# Reading the interface between a nanobody and a sigma-70 region 4 protein

The starting design is a 116-residue nanobody modelled against a helical surface of the RNA polymerase sigma-70 region 4 domain-containing protein from Faecalibaculum rodentium.

Target sequence: MHVTPSFVESVLSAYPFALLMIRDENLPEESELKTISRLIIQFYAQWAIRLDSLEKEAIELRYFKRKSLAEIAAELGYENHSSAKRLIDHTVNRIAENVRSI

Starting nanobody: QLQLVESGGGLVQAGGSMRLSCAASGTLSIIEMGWHRQAPGKQRELVAKIIYFVTSYDDSVKGRFTISRDNTKNTVYLQMNSLKVEDTAVYYCAAAVEESLSKDYWGQGTQVTVSS

This is the structural model for those sequences.
């Protein structure tokens, strides 16, 4: 499967919503929404195996908690948001490259 | 705080079965539980993970291992069937909580040894 950084970002951005959908007792288990949500959860579950703790924290702050780059830089101890953006972009690109290599 | 206690490891002959258990203590909202393993001289690798009720398996164990979770006891199980010598490793329970999905909680590990 060919995976782009844009696809990775889409999955990461949807992950918190996928967690909510999988818990929704009013949605049938076979619904399209729950089916897609399970796939999103499974994608990140596999991708996270190869991430270190800093990379996982950056992903969580950016995509799951939806913090600004400035807030992320402050939490991670960077002087500016450009350093946080480089870490996030590198992490996303590395995920896409690792999936393509397999 | 979250504490994880593994049990059920030991020695088993190839082709045999074994069930690991991991009990979580604490009041934190656990979203994810799972099992990783580390053989001597190798990197720790995912074996199986369960996020709510969504399961994910490493390809090397699909069809042989089953992860399940009892939310009433905050306990995760790994049923390991058709065991192979290459399954020999220290098996670690892992968990993540709603407050921070990036922070992993780990148990101290349980040895699984598969003899030929």
């Amino acid at each position: 499967m060919h995976v782009t950084p844009s696809f990775v970002e889409s999955v990461l951005s949807a992950y918190p919503f996928a967690l909510l959908m999988i818990r929704d007792e009013n949605l049938p288990e076979e619904s399209e929404l729950k089916t897609i949500s399970r796939l999103i959860i499974q994608f990140y579950a596999q991708w996270a195996i190869r991430l270190d703790s800093l990379e996982k924290e950056a992903i969580e702050l950016r995509y799951f908690k939806r913090k600004s780059l400035a807030e992320i830089a402050a939490e991670l101890g960077y002087e500016n948001h450009s350093s946080a953006k480089r870490l996030i972009d590198h992490t996303v690109n590395r995920i896409a490259e690792n999936v393509r290599s397999i | 705080q979250l504490q994880l206690v593994e049990s059920g490891g030991g020695l088993v002959q190839a082709g045999g079965s074994m069930r690991l258990s991991c009990a979580a203590s604490g009041t934190l909202s656990i979203i994810e539980m799972g099992w990783h393993r580390q053989a001597p001289g190798k990197q720790r690798e995912l074996v199986a993970k369960i996020i709510y009720f969504v399961t994910s398996y490493d390809d090397s164990v699909k069809g042989r291992f089953t992860i399940s979770r009892d939310n009433t006891k905050n306990t995760v199980y790994l049923q390991m069937n058709s065991l192979k010598v290459e399954d020999t490793a220290v098996y670690y329970c892992a968990a993540a909580v709603e407050e921070s999905l990036s922070k992993d909680y780990w148990g101290q590990g349980t040895q699984v040894t598969v003899s030929s």

Residues are numbered sequentially along each chain, without an antibody numbering scheme. The binder's CDR2 loop lays K49, I51, Y52, F53 and V54 across a largely nonpolar patch that includes target L19, I22, I41 and A45. Nearby, binder S56 hydrogen-bonds to target Q46, and framework residue L46 rests on target I49. CDR3 meets a charged patch, where binder S100, L101 and S102 hydrogen-bond to target E60 and binder D104 forms a salt bridge with target K56.

Each variant is made from the best design so far and compared with it. All structures and outcomes are computed rather than measured, and come from assessing the interface of a predicted complex.

## CDR2 and the nonpolar patch

The replacement I51->T in the starting design is predicted to be unfavorable to binding. Binder I51 lies against target I41, an ordinary pairing of hydrocarbon side chains. Threonine is shorter and carries a hydroxyl, which probably suits this spot less well. The variant cannot be placed reliably on the target, so this explanation is an inference. I51 stays.

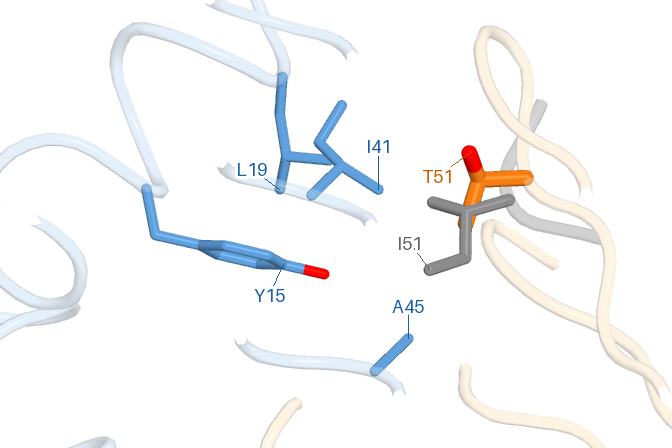
Binder I51->T, overlaid on the earlier pose, with the old side chain in gray, the new one in orange, and target Y15, L19, I41 and A45 in blue. Dashes in these pictures mark polar contacts in a single prediction; the text follows the consensus of the predictions, so the two can differ.

For V54->I together with S102->R, predicted affinity declines from that of the starting design. Binder V54 nestles among target I22, R38, I41 and Q42, while S102 in CDR3 fits against target K56, E57 and E60, bonding to E60 through both backbone and side chain. The variant has no dependable bound arrangement. Both replacements add bulk in close quarters, so either could be responsible, and neither is kept.

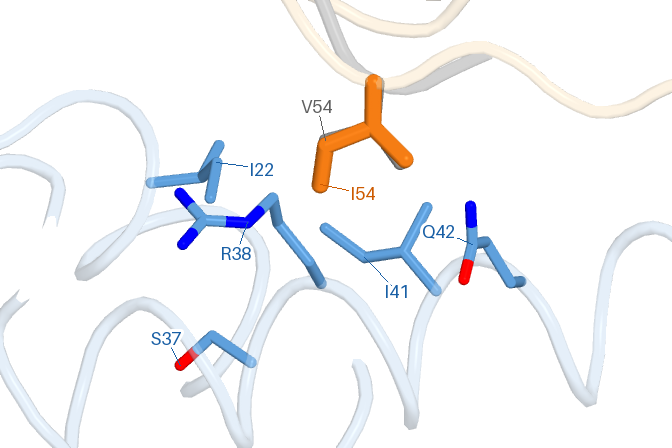
Binder V54->I, overlaid on the earlier pose, beside target I22, S37, R38, I41 and Q42.

After Y52->Q, modelled binding is worse than that of the starting design. The binder's tyrosine spreads over target L19, I22 and R23 and hydrogen-bonds to R23. Glutamine can form hydrogen bonds too, but offers much less nonpolar surface. That difference may explain the decline, although the variant's placement is too uncertain to show new contacts.

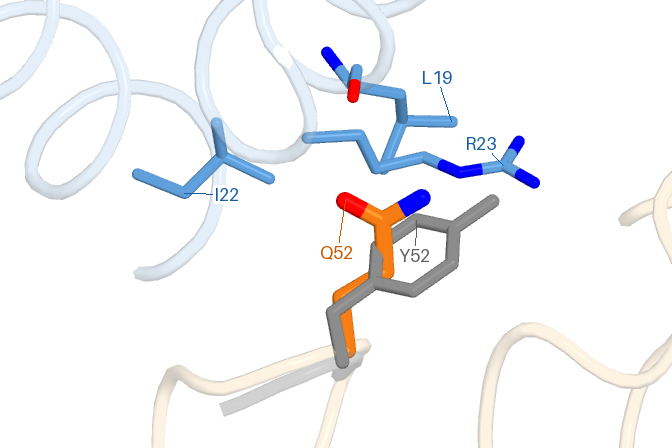
Binder Y52->Q beside target L19, I22 and R23.

Carrying Y52->D, the nanobody is expected to be a weaker binder than the starting design. Aspartate could in principle pair with target R23, but no convincing complex emerges. A short, charged side chain is probably a poor cover for target L19 and I22, so Y52 is retained.

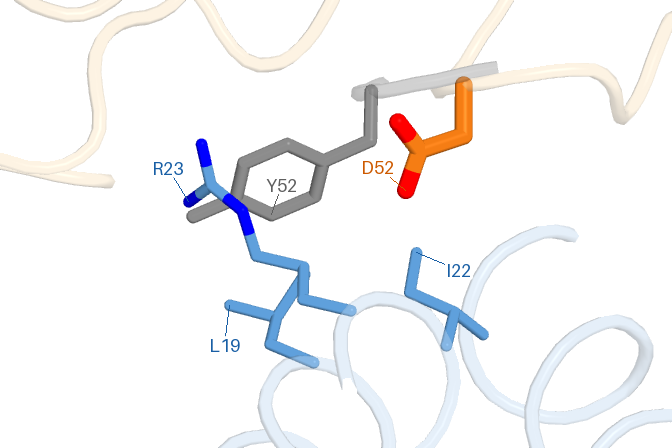
Binder Y52->D beside target L19, I22 and R23.

## CDR2 along the helix bearing target A45

The replacement S56->Y appears, in the prediction, to be highly favorable to binding. Binder S56 offers a hydrogen bond to target Q46, whereas tyrosine lies along target A45, Q46 and I49. The broader contact plausibly outweighs the lost bond. This variant becomes the best design so far.

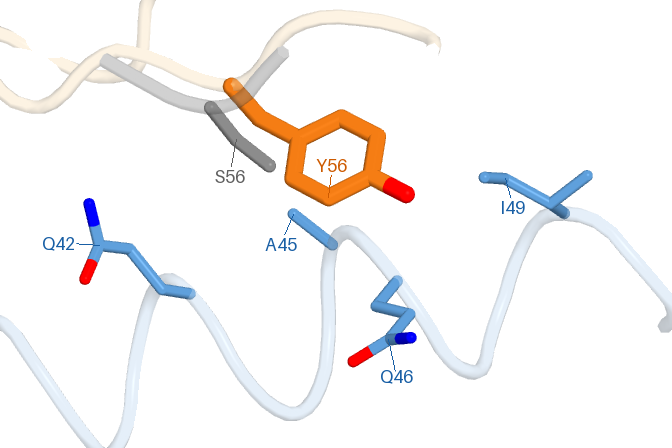
Binder S56->Y beside target Q42, A45, Q46 and I49.

With F53->G and Y56->N together, computed affinity improves on the best design so far. Binder F53 only grazes target I22, and glycine makes no lasting contact. N56 trades the tyrosine's packing for a light touch on target Q42, A45 and Q46.

The gains lie elsewhere. Binder K49 settles against target A45 and hydrogen-bonds to its backbone, and binder E98 forms a salt bridge with target R23. Meanwhile, binder Y52 loses its hydrogen bond to R23, and V54 leaves target I22. Smaller side chains and a more flexible loop may let the nanobody seat differently, but neither replacement can be credited alone. Both are carried forward.

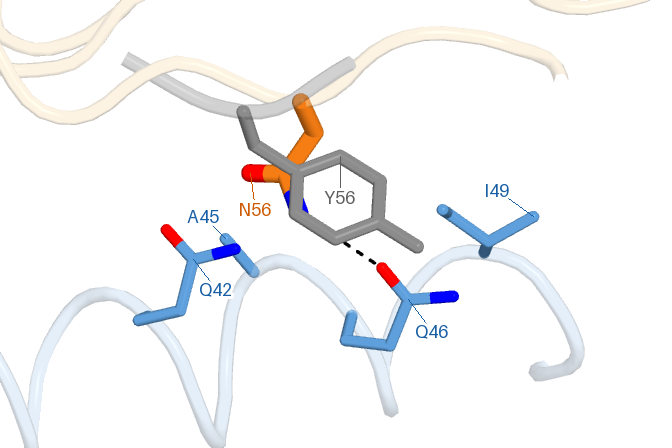
Binder Y56->N beside target Q42, A45, Q46 and I49.

## CDR1 and the edge of CDR2

Predicted binding after I31->L is worse than that of the best design so far. At this CDR1 position, both isoleucine and leucine rest on target L19, so the local contact does not explain the result. In CDR3, however, S100 loses its hydrogen bond to target E60 and S102 loses its packing there. The different branching may shift the binder slightly. I31 stays.

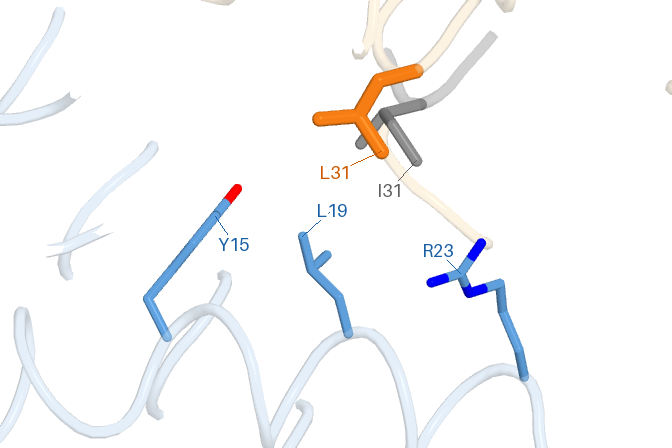
Binder I31->L beside target Y15, L19 and R23.

Carrying T55->N and N56->Y, the nanobody is predicted to bind more weakly than the best design so far. Binder T55 only brushes target Q42, whereas N55 makes a backbone hydrogen bond to it. Y56 again covers target A45, Q46 and I49, and binder V54 regains target I22, but the salt bridge from binder E98 to target R23 disappears.

That loss may outweigh the added packing. The tyrosine that improves on serine now has different neighbors, and its effect cannot be separated from that of N55. Neither replacement is kept.

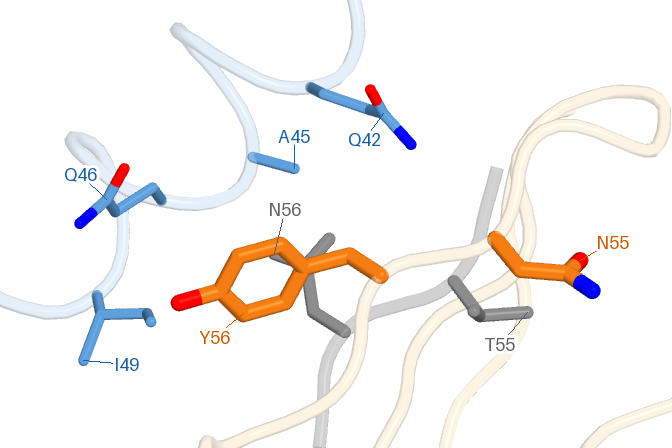
Binder T55->N and N56->Y beside target Q42, A45, Q46 and I49.

Placed in the best design so far, I31->F is predicted to be strongly unfavorable to binding. The binder's isoleucine meets target L19, but with phenylalanine no trustworthy complex is obtained. Taken with the leucine variant, this suggests that the site depends on shape as well as nonpolar character. I31 is retained.

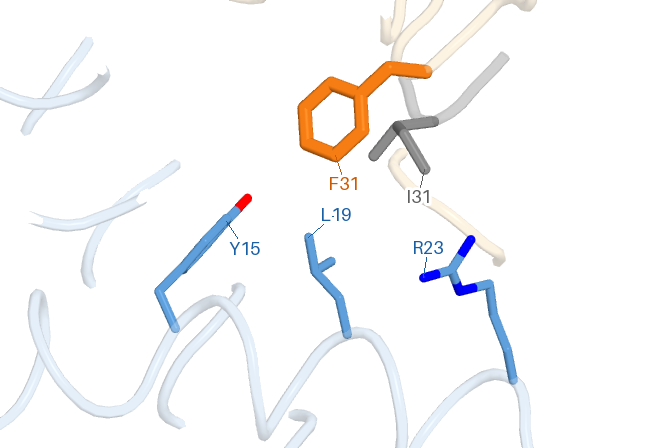
Binder I31->F beside target Y15, L19 and R23.

## CDR3 and the charged patch

For V97->T, predicted affinity shows no real departure from the best design so far. Neither residue keeps a steady contact with the target from this CDR3 position, and the two are similar in shape, which probably explains the indifference. V97 stays.

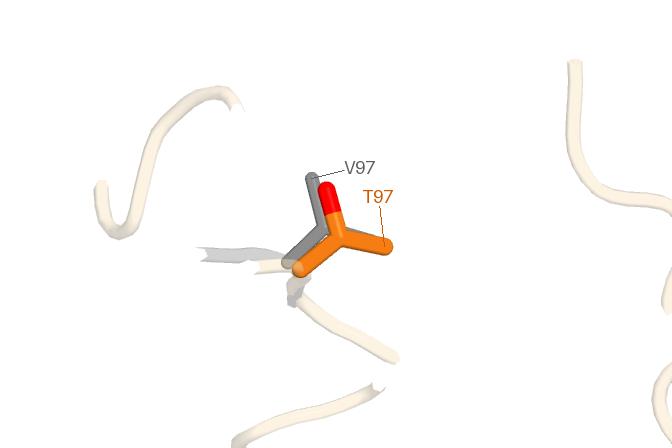
Binder V97->T, with no target residue near enough to be drawn.

Modelled binding after S100->R is better than that of the best design so far. The binder's serine hydrogen-bonds to target E60, while arginine forms a salt bridge with target E57. A long, positive side chain seems to suit this acidic stretch, particularly as binder L101 and S102 still engage E60. R100 is carried forward.

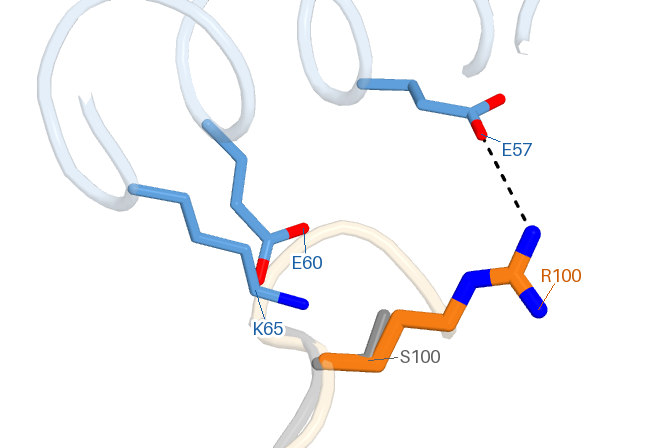
Binder S100->R beside target E57, E60 and K65.

With L101->P, the nanobody is expected to be a far weaker binder than the best design so far. Binder L101 makes a backbone hydrogen bond to target E60 and leans on target F64. Proline, which has no backbone NH to donate, loses both interactions and simply rests against E60. Binder I31 also leaves target L19. A new salt bridge from binder R100 to target E60 apparently cannot compensate, and the variant is set aside.

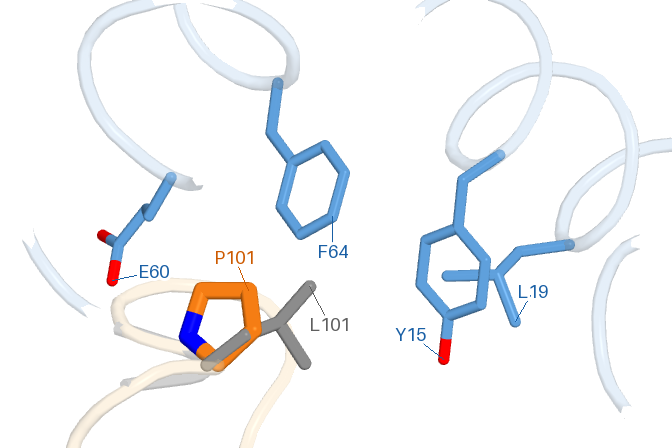
Binder L101->P beside target Y15, L19, E60 and F64.

The prediction for L101->A is that it is highly unfavorable to binding. Alanine preserves the backbone bond to target E60 but does not reach target F64. Binder I31 again loses target L19, although T55 gains a backbone bond to target Q42. The comparison with proline is instructive: keeping the bond to E60 is not enough, so leucine's nonpolar bulk probably helps seat both CDR3 and CDR1. L101 stays.

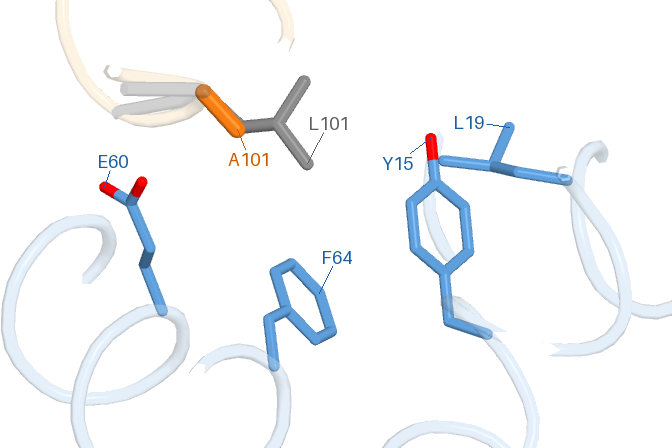
Binder L101->A beside target Y15, L19, E60 and F64.

## Across the CDR2 and CDR3 surfaces

For I51->L with T55->Q, computed affinity falls far below that of the best design so far. Beforehand, binder I51 sits against target I41 and T55 skims target Q42. Afterwards, the nanobody's position is unresolved. A need for isoleucine's shape would also fit the I51->T result, but the glutamine may contribute. Both replacements are dropped.

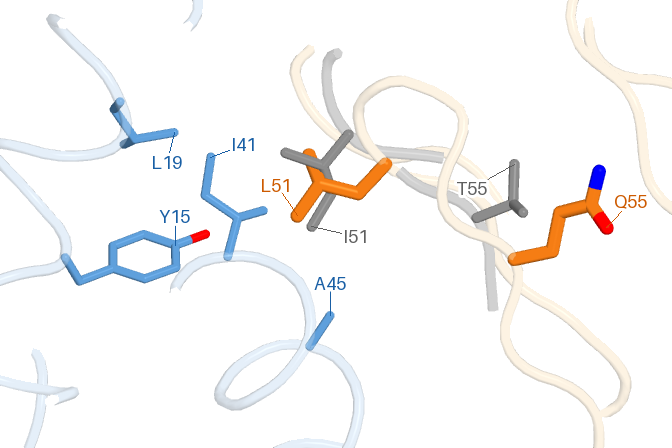
Binder I51->L and T55->Q, shown with target Y15, L19, I41 and A45.

After E99->Y and S102->E, predicted binding is much worse than that of the best design so far. Binder E99 makes a backbone hydrogen bond to target K65, and S102 lies tight against target K56, E57 and E60. The variant yields no reliable pose. Glutamate at 102 could crowd this site and repel its acidic residues, though the tyrosine's share is unknown. Neither is kept.

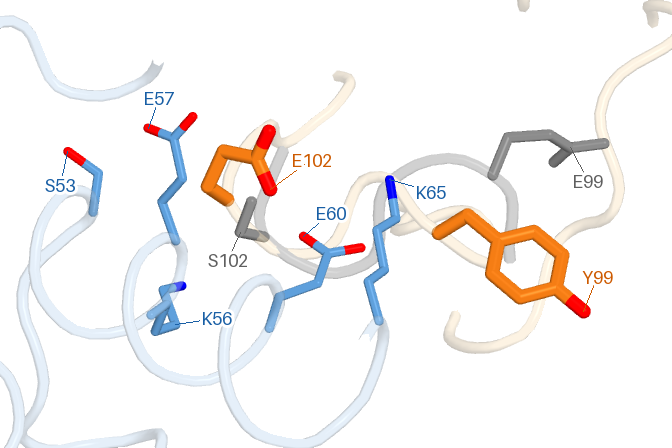
Binder E99->Y and S102->E, overlaid on the earlier pose, beside target S53, K56, E57, E60 and K65.

Carrying Y52->R and T55->E, the nanobody is predicted to bind about as well as the best design so far. Binder R52 preserves the tyrosine's packing against target I22 and R23 and hydrogen-bonds to the backbone of target L19, but brings a like charge close to R23. E55 turns a glancing contact with target Q42 into a backbone hydrogen bond, and binder V54 regains target I22.

Against these gains, binder K49 loses its bond to target A45, and E98 loses its salt bridge with target R23. The changes appear to balance, and Y52 and T55 remain.

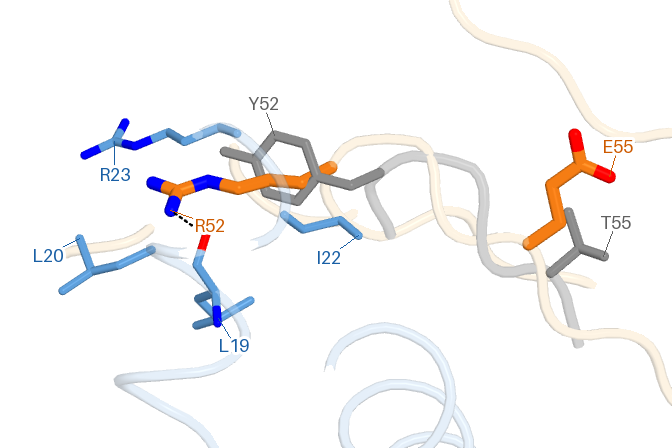
Binder Y52->R and T55->E, shown with target L19, L20, I22 and R23.

## The whole interface

The best design overall differs from the start by F53->G, S56->N and S100->R. It is predicted to bind far better than the starting design, and its interface is modelled with confidence.

Final nanobody: QLQLVESGGGLVQAGGSMRLSCAASGTLSIIEMGWHRQAPGKQRELVAKIIYGVTNYDDSVKGRFTISRDNTKNTVYLQMNSLKVEDTAVYYCAAAVEERLSKDYWGQGTQVTVSS

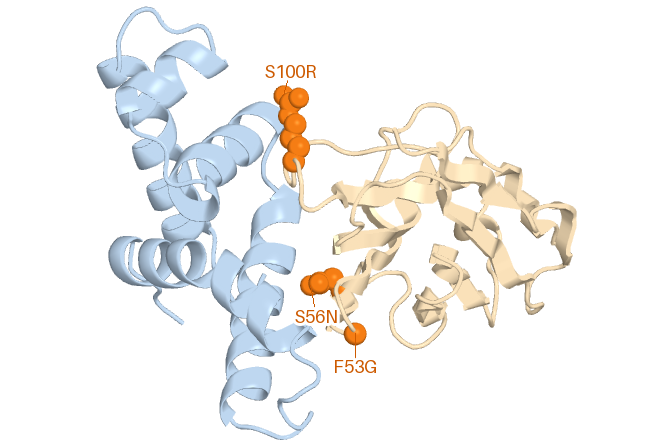
The whole final complex, with the target in pale blue, the binder in pale orange and the side chains that differ from the start as orange spheres.

On the target's nonpolar patch, the predictions favor closely fitting side chains: isoleucine at binder 31 against target L19, isoleucine at 51 against target I41, and the retained valine at 54. Binder position 52 appears to need enough length to lie along target I22 and R23 and a suitable end group. Tyrosine serves, and arginine is tolerated alongside E55, while glutamine and aspartate are disfavored. Glycine at 53 with asparagine at 56 is the preferred combination, accompanied by bonds from binder K49 to target A45 and from binder E98 to target R23.

On the charged patch, the predictions favor arginine at binder 100 for target E57 and leucine at 101 for target F64, with its backbone free to bond to target E60. They also support keeping the small serine at 102, although larger residues there are tested only alongside other replacements. Binder D104 pairs with target K56 in both the starting and final designs. The changes to avoid are reshaping the isoleucines, replacing L101 with alanine or proline, and, more tentatively, adding bulky charged side chains at 102.